Designing a nanobody against a putative RNA-binding Zn ribbon-like protein

The target was a putative RNA-binding Zn ribbon-like protein from Pseudonocardia, possibly a single domain of it.

Target sequence: MPLPAWVAPDETKPAPMPLLLVQAFVNTFEADSDTDLLREPDSARHWLTAAGLADAATVLGYEELRVAREVRESVRAVLAANAGGPPPGAAVLAPLRAAARASTPLFEIDPIGRVHIEPSPRSGSEIAWTGLLIVIRDAQADGTWQRLKACENHECGWAFYDRSHGRRGRWCEMSGCGNRVKNRNLRARRRA

Starting nanobody (VHH), numbered sequentially along the chain: EVQLVESGGGLVQPGGSLRLSCAASDYLYRLNYIGWYRQAPGKGREFVAAIYLGILKSYADSVKGRFTISRDNSKNTVYLQMNSLRAEDTAVYYCAASTKSGPETDYWGQGTQVTVSS

Predicted starting complex, target first:
Amino acid sequence: MPLPAWVAPDETKPAPMPLLLVQAFVNTFEADSDTDLLREPDSARHWLTAAGLADAATVLGYEELRVAREVRESVRAVLAANAGGPPPGAAVLAPLRAAARASTPLFEIDPIGRVHIEPSPRSGSEIAWTGLLIVIRDAQADGTWQRLKACENHECGWAFYDRSHGRRGRWCEMSGCGNRVKNRNLRARRRA
Amino acid sequence: EVQLVESGGGLVQPGGSLRLSCAASDYLYRLNYIGWYRQAPGKGREFVAAIYLGILKSYADSVKGRFTISRDNSKNTVYLQMNSLRAEDTAVYYCAASTKSGPETDYWGQGTQVTVSS
């Protein structure tokens, strides 16, 4: 299945849908190019809308985007812990906890009586944190969450899905993330 | 195994409308991701629209504001409402889905032809 356009074009270790949404959200920042799709309102609106996390009613000023970047970095820290890094501390998790407290999940019952959690219909102007958190919770329940990781290279932090046997992968696409960092530095020197 | 059956394709004039349907053989709650892709003659298959978690919707830039994806859980059906059709929308439209369980498996319908021609 071709990847949606809101996924990074050089993505080589994609998570399955819908978990790919969380991966792509974390990867809106790329350390190599110092590119952050959530830095400016226009690029953020484009990406968040394409991914289904925003619509025309969503308020996306600089304060909302600062909060969105903080939530993203909270999630990145959890993914680093999935790769074997330290558990995130309370201060690092605080933005994600605030998003969770603002979330409005509700139960749906399917035709055979199974209970599902879905976002309530949007009544506010906020980014769809409820949907993002339901994706995370479902991935934790089905075991796929532990495969979503952030690269252990402190200068990288790229989110990737570990398909390796035993779930022991610690690095993004390249053989050791050092090669990826070297390639970014080479491109940056050539551009400078 | 999930079977997907598209319907609603046809010939339409530019500026016209069509509604595509994708009927799933299993309950939509088992489909984490369901969407529409299209393939124009001589081109690769491209993303059009998707719905996931029941309400999160994503669209290709080329169709935003003209196409609307929706679902009806009681009928196990996902719809693509296509308005303001253009010649470049001519393609075979495929329904595609993924489930949570087991190895990642993509399910594809057989496709329905949409032709936009004066």
């Amino acid at each position: 299945m071709p990847l949606p356009a809101w996924v990074a074009p050089d993505e080589t270790k994609p998570a399955p849908m819908p978990l790919l949404l969380v991966q792509a959200f974390v990867n809106t920042f790329e350390a190599d190019s110092d590119t952050d799709l959530l830095r400016e309102p226009d690029s953020a609106r484009h990406w968040l809308t394409a991914a289904g996390l925003a619509d025309a009613a969503t308020v996306l000023g600089y304060e909302e985007l600062r909060v969105a970047r903080e939530v993203r970095e909270s999630v990145r820290a959890v993914l680093a812990a999935n790769a074997g890094g330290p558990p995130p501390g309370a201060a690092v998790l605080a933005p994600l906890r605030a998003a969770a407290r603002a979330s409005t999940p509700l139960f749906e019952i399917d035709p055979i009586g199974r209970v599902h959690i879905e976002p309530s219909p949007r009544s506010g102007s906020e980014i769809a944190w409820t949907g993002l958190l339901i994706v995370i919770r479902d991935a934790q329940a089905d075991g796929t969450w532990q495969r979503l990781k952030a690269c252990e290279n402190h200068e990288c932090g790229w989110a990737f899905y570990d398909r390796s046997h035993g779930r022991r992968g610690r690095w993004c696409e390249m053989s050791g993330c050092g090669n990826r960092v070297k390639n970014r530095n080479l491109r940056a020197r050539r551009r400078a | 195994e999930v079977q997907l059956v598209e319907s609603g394709g046809g010939l339409v004039q530019p500026g016209g409308s069509l509604r595509l349907s994708c009927a799933a053989s299993d309950y939509l709650y088992r489909l984490n991701y369901i969407g529409w892709y299209r393939q124009a003659p001589g081109k690769g298959r491209e993303f059009v629209a998707a719905i996931y978690l029941g309400i999160l919707k994503s669209y290709a830039d080329s169709v935003k504001g003209r196409f609307t994806i929706s679902r009806d859980n009681s009928k196990n059906t996902v719809y693509l409402q296509m308005n303001s059709l253009r010649a470049e929308d001519t393609a075979v439209y495929y329904c595609a889905a993924s489930t949570k369980s087991g190895p990642e498996t993509d399910y594809w319908g057989q496709g329905t032809q949409v032709t936009v021609s004066s």

All structures and mutation effects described here were computed rather than measured.

Trial 1 introduced Tyr29Leu, Leu56Thr, Ala97Asp and Glu104Leu, and predicted binding was much weaker than for the starting design. Originally, Tyr29 in CDR1 lay against target Asp110 and His116, and Leu56 in CDR2 against target Gly131. In CDR3, Ala97 grazed target Met1 and Glu104 formed a salt bridge with target Arg163. The mutant could not be placed reliably, so no single loss could be blamed, and the starting design remained the running best.

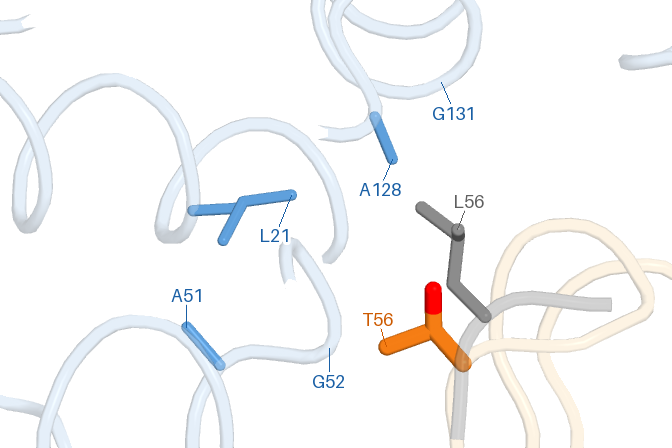
Leu56Thr near target Leu21, Gly52 and Gly131, with the old side chain gray, the new one orange and target residues blue. Dashes in these pictures mark polar contacts in a single prediction; the description keeps to bonds found in a majority of the models.

Trial 2 paired Leu56Ser with Asp106Glu and was predicted to impair binding severely. Again no dependable complex emerged. Asp106 in CDR3 had hydrogen bonded to the backbone of target Met1, which glutamate could also do in principle. Serine, however, offered little to replace the nonpolar contact of Leu56 with target Gly131, making it the likelier cause.

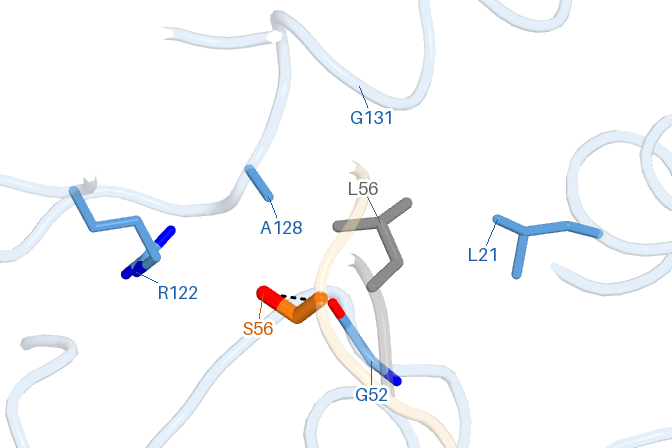
Leu56Ser near target Leu21, Gly52 and Gly131.

Trial 3 combined Tyr29Ser, Asn32Ser, Tyr52Ile and Asp106Glu, giving much stronger predicted binding and a new running best. Ser29 kept target His116 but left Asp110, while Ser32 stayed on target Pro18. Ile52 retained target Met17, giving up the tyrosine's contact with Leu21 and hydrogen bond to the Ala51 backbone. Glu106 preserved the bond to target Met1, which deepened suspicion of Ser56 in trial 2. Binder Asp26 gained a salt bridge with target Arg114, and binder Arg45 met target Pro2. Smaller side chains may have let the loops settle better, though no mutation was isolated.

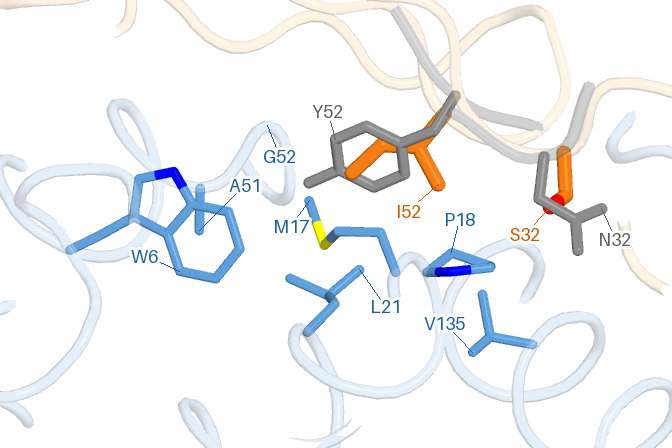
Tyr52Ile and Asn32Ser near target Met17, Pro18, Leu21 and Ala51.

With Ser98Lys and Glu106Asp in trial 4, predicted binding was weaker. Lys98 in CDR3 pressed against target Met1 and Met17, which serine had only brushed, but brought a charge to these nonpolar side chains. Asp106 lost the hydrogen bond to target Met1, and binder Ala96 lost contact with the same residue. Since aspartate had made that bond in the starting design, its shorter reach was probably not the whole explanation.

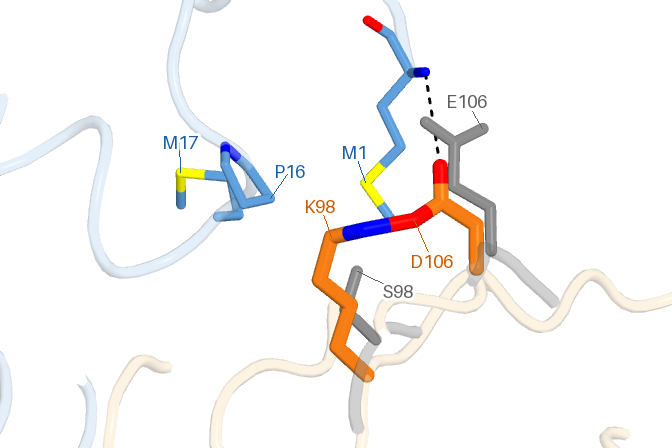
Ser98Lys and Glu106Asp near target Met1, Pro16 and Met17.

Trial 5 carried Ser29Asn, Arg30Lys, Leu56Ile and Ser58Glu, which together were predicted to impair binding greatly. The model found no reliable placement. Lys30 retained the positive charge that Arg30 had held near target Arg114. Ser58 in CDR2 had hydrogen bonded to target Trp6 and the Ala50 backbone, and a longer, charged glutamate may not have fitted there, although the other mutations could have contributed.

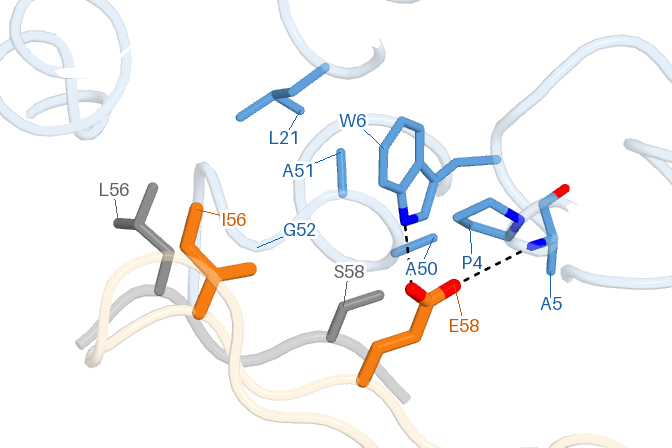
Ser58Glu and Leu56Ile near target Trp6, Leu21, Ala50 and Gly52.

In trial 6, Arg30Gln and Tyr33Pro made predicted binding weaker. Gln30 replaced the like-charge pairing with hydrogen bonds to target Arg114 and His116, an apparent local gain. Pro33, however, kept only target Met17, whereas the tyrosine had also covered Met1, and neighboring Ser32 came away from target Pro18. Losing the ring and constraining the CDR1 backbone plausibly outweighed the new bonds.

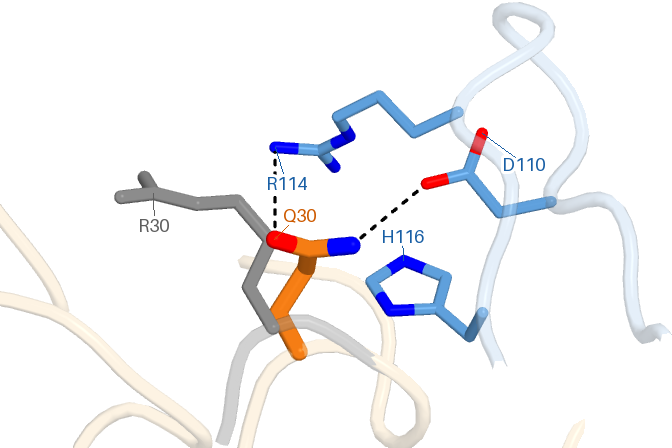
Arg30Gln near target Asp110, Arg114 and His116.

Trial 7 tested Tyr33Met, Ile52Met and Ala97Leu, and predicted binding was far weaker. Met33 exchanged target Met1 for Pro4, Met52 spread from target Met17 to Trp6 and Leu21, and Leu97 made no lasting contact. The whole nanobody shifted, taking its Tyr27 from target Pro111 and Ile112 to His116 and Glu118. The new nonpolar contacts seemed to come at the expense of the original fit.

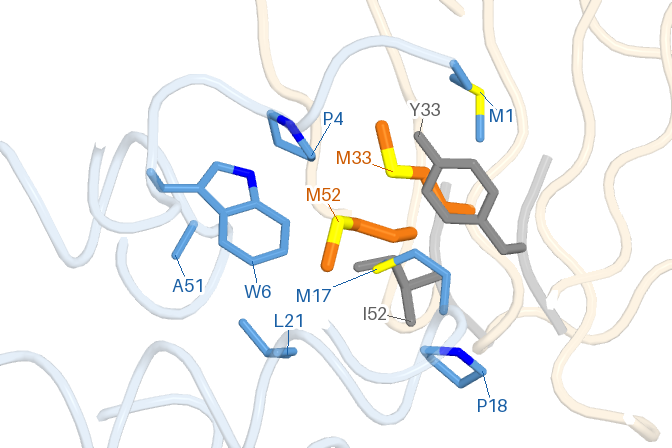
Ile52Met and Tyr33Met near target Met1, Pro4, Trp6, Met17 and Leu21.

The mutations of trial 8, Tyr27Phe, Leu56Gln, Ser58Gly and Ser98Val, were predicted to impair binding sharply. Phe27 held target Pro111 and Ile112 as tyrosine had, and Val98 settled against target Met17. The clearer losses were in CDR2, where polar Gln56 left target Gly131 and Gly58 gave up the hydrogen bonds to target Trp6 and Ala50. Those changes probably loosened the loop.

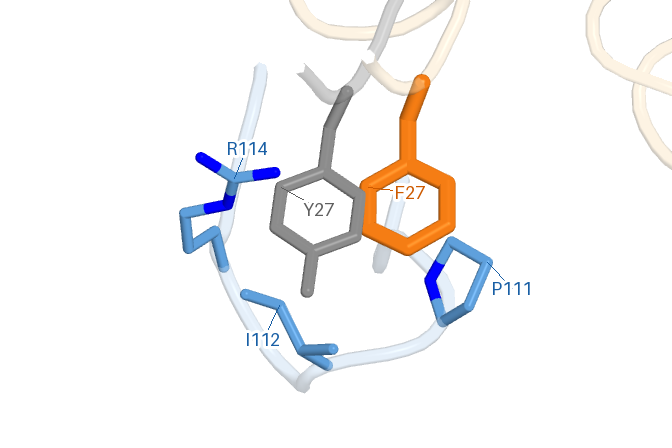
Tyr27Phe near target Pro111, Ile112 and Arg114.

Trial 9 brought together Leu56Ile and Ser98Val; predicted binding was stronger, and this became the running best. Ile56 kept target Gly131 and added Leu21 and Gly52, while Val98 rested on target Met1, which serine had scarcely reached. Both branched, nonpolar side chains suited these surfaces, though their shares of the gain were unresolved. Each had appeared in a much weaker variant, in trial 5 or 8, suggesting that the accompanying mutations were responsible there.

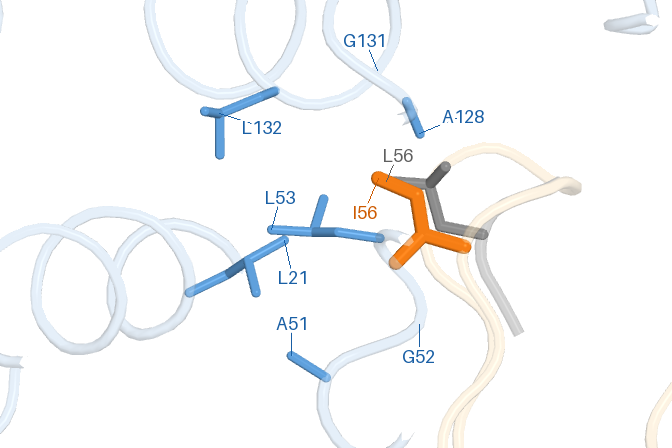
Leu56Ile near target Leu21, Gly52 and Gly131.

Trial 10 made the mutations Ile52Val, Leu53Ser, Lys57Tyr and Pro103Val, and was predicted to impair binding. Val52 kept target Pro18 but lost Leu21, both of which Ile52 touched in the running best. Leu53 in CDR2 had packed against target Pro119, Gly131 and Ile134, a nonpolar patch that serine only skimmed. Position 57 remained peripheral, and Val103 in CDR3 added target Thr144 to its contact with Asp142. Reduced packing at 52 and 53 was the likeliest cost.

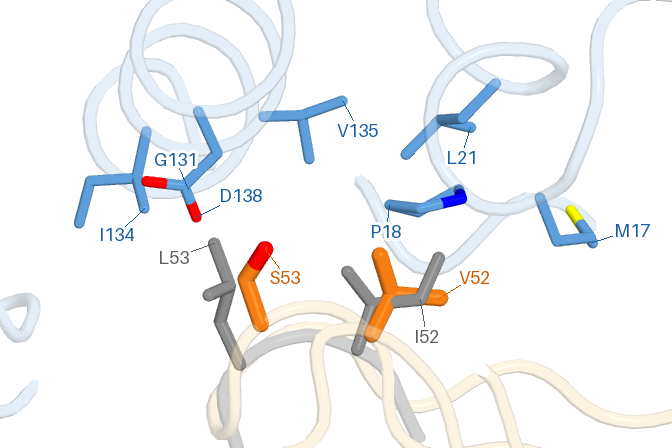
Leu53Ser and Ile52Val near target Pro18, Leu21, Gly131 and Ile134.

For trial 11, with Tyr27Ile, Ser29Gly, Tyr59Ile and Val98Ile, predicted binding was much weaker. Ile27 added target Ile112, Ile98 added target Met17, and position 59 still hardly met the target. Gly29 kept a backbone hydrogen bond to target His116 but lost the serine's packing there and its bond to Glu118. Salt bridges from binder Asp26 to target Arg114 and binder Lys100 to target Asp138 also disappeared. The extra packing apparently could not offset these polar losses.

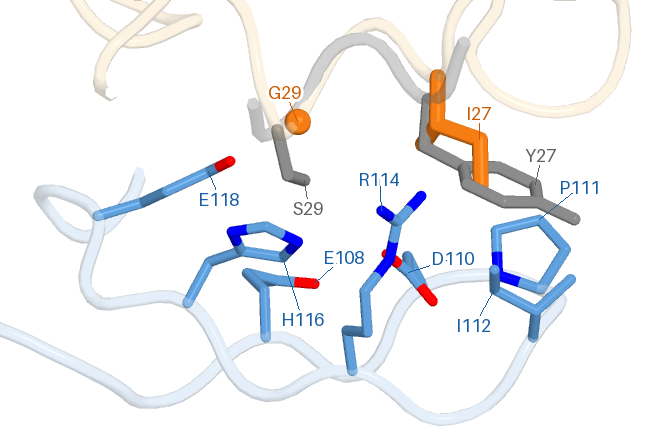
Tyr27Ile and Ser29Gly near target Pro111, Ile112, His116 and Glu118.

Trial 12 combined Tyr33Ser, Ile56Leu and Ser58Thr and was predicted to impair binding heavily. Ser33 lost target Met1 and barely reached Met17, while Leu56 kept only target Gly131. Thr58 looked compatible, hydrogen bonding to target Trp6 and the Ala50 backbone. Farther away, binder Arg71 lost its salt bridge to target Glu118. As in trials 6 and 7, removing Tyr33 accompanied a decline, suggesting that its ring mattered for covering the target's methionines.

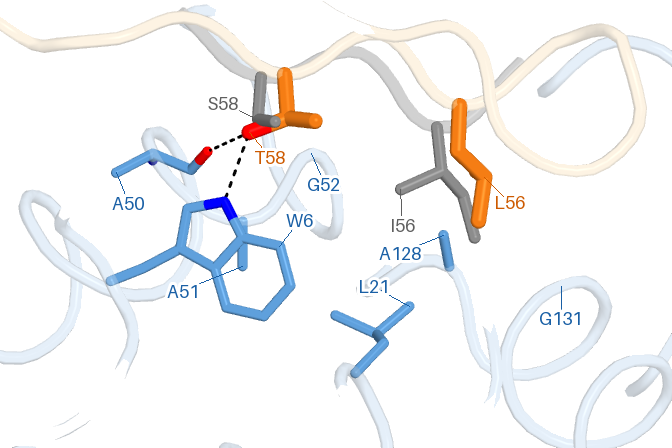
Ile56Leu and Ser58Thr near target Trp6, Leu21, Ala50 and Gly131.

Asp26Glu, Ile56Val and Tyr59Arg gave weaker predicted binding in trial 13. Glu26 in CDR1 preserved the salt bridge with target Arg114, and the backbone of Arg59 gained a hydrogen bond to that of target Ala50. Val56 touched only target Gly52, losing Leu21 and Gly131, so it may have been too short to span this site.

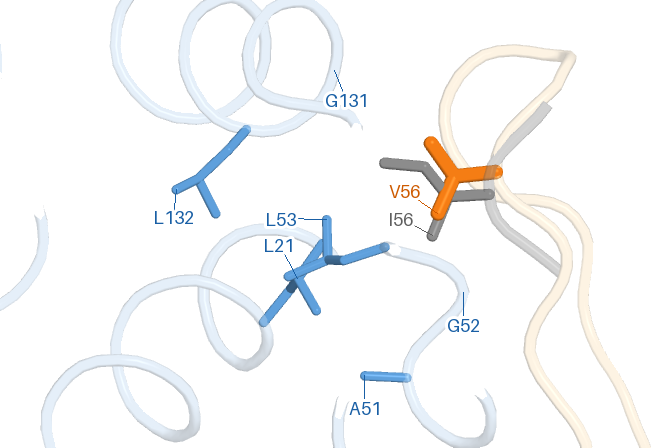
Ile56Val near target Leu21, Gly52 and Gly131.

Trial 14 introduced Ile34Val, Ile55Val and Lys100Tyr, which were predicted to improve binding and were carried forward in the running best. Position 34 in CDR1 made no stable target contact before or after, and Val55 in CDR2 stayed on target Pro119. Tyr100 in CDR3 lay against target Asp138 but gave up the lysine's salt bridge to it and hydrogen bond to the Ile117 backbone. Binder Tyr27 regained target Ile112, Leu53 regained target Val135, and Ser29 switched its hydrogen bond from target Glu118 to Asp110. These contacts did not clearly explain the gain.

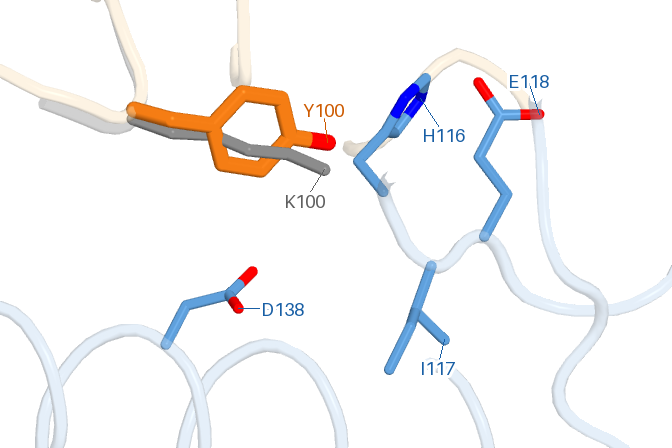
Lys100Tyr near target Ile117, Glu118 and Asp138.

In trial 15, Leu53Glu, Ile56Val and Ser58Thr were predicted to impair binding. Glu53 kept target Ile134 and Val135, but lost Pro119 and Gly131 and placed a negative charge near Asp138. Val56 again fell short of target Gly131, whereas Thr58 preserved the serine's hydrogen bonds. Charge repulsion and thinner packing were both plausible causes.

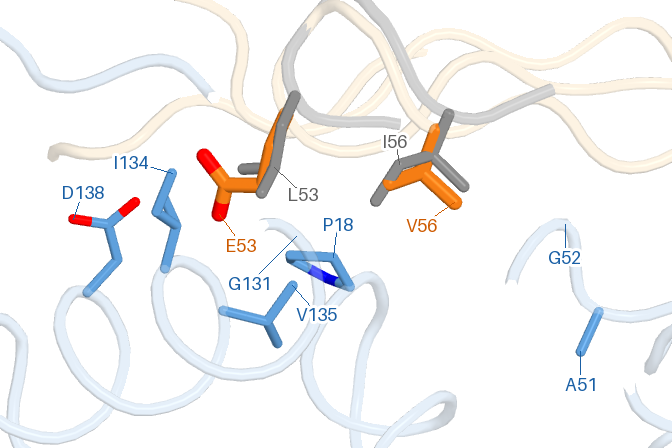
Leu53Glu and Ile56Val near target Gly52, Gly131, Ile134, Val135 and Asp138.

Trial 16 paired Arg30Ser with Tyr100Arg, leaving predicted binding about the same and the running best in place. Ser30 removed the like charge beside target Arg114, but also the packing against it. Arg100 restored the salt bridge to target Asp138 and the hydrogen bond to the Ile117 backbone. Either both positions were tolerant or the effects canceled.

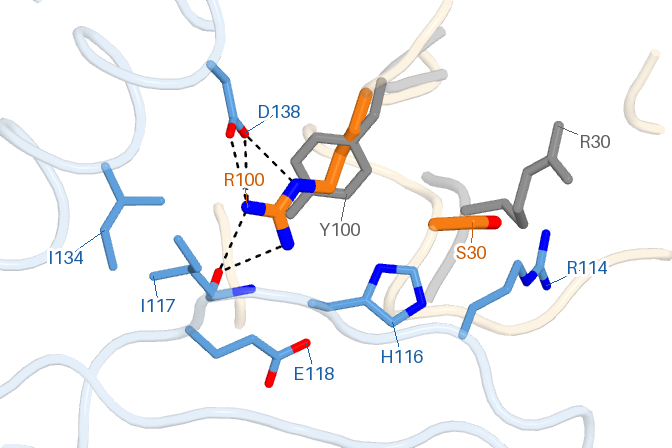
Tyr100Arg and Arg30Ser near target Arg114, Ile117 and Asp138.

With Ile56Leu and Tyr100Lys in trial 17, predicted binding was essentially unchanged, and neither was adopted. Leu56 kept target Gly131 but lost Gly52, while Lys100 left target Asp138 for a salt bridge with Glu118. This suggested that leucine remained acceptable at 56 and that tyrosine at 100 was not essential to the gain in trial 14.

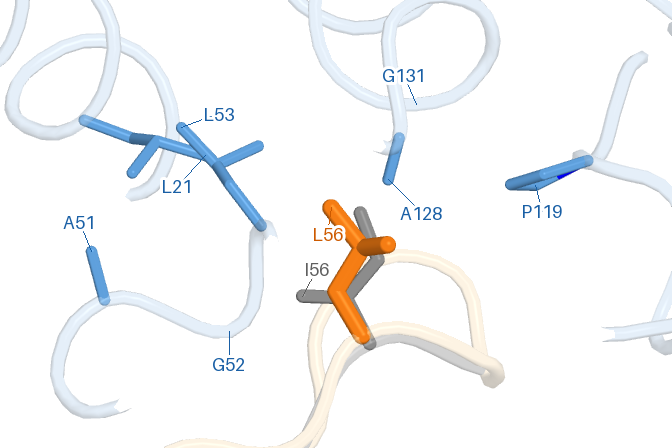
Ile56Leu near target Leu21, Gly52 and Gly131.

The best design overall came from trial 14, with a confidently modelled interface and much stronger predicted binding than the start. It carried Tyr29Ser, Asn32Ser, Ile34Val, Tyr52Ile, Ile55Val, Leu56Ile, Ser98Val, Lys100Tyr and Asp106Glu.

Final sequence: EVQLVESGGGLVQPGGSLRLSCAASDYLSRLSYVGWYRQAPGKGREFVAAIILGVIKSYADSVKGRFTISRDNSKNTVYLQMNSLRAEDTAVYYCAAVTYSGPETEYWGQGTQVTVSS

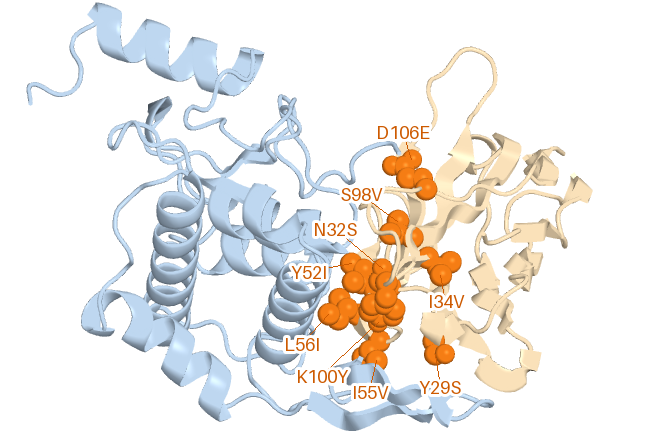
The final complex, with the target pale blue, the binder pale orange and side chains that differ from the start as orange spheres.

Overall, the predictions favored a binder that covered the target's N-terminal Met1 and Pro2 and nearby Met17. Binder Tyr33, the framework aromatics Tyr37 and Trp108, and a hydrogen bond from Glu106 supplied that cover. In CDR2 they favored nonpolar side chains: isoleucine at 52 by target Pro18, leucine at 53 on target Pro119, Gly131, Ile134 and Val135, and isoleucine or leucine at 56 on target Gly131. Position 58 appeared to need a small hydroxyl side chain for target Trp6 and Ala50, with serine the best supported.

The preferred design also held Tyr27 on target Pro111 and Ile112 and Ser29 by target His116, with salt bridges from binder Arg71 to target Glu118 and binder Glu104 to target Arg163. Positions 30 and 100 seemed more permissive. Although every trial changed several residues, the predictions argued against replacing Tyr33, putting polar or charged residues at 53 or 56, shortening 56 to valine, or removing the hydroxyl at 58.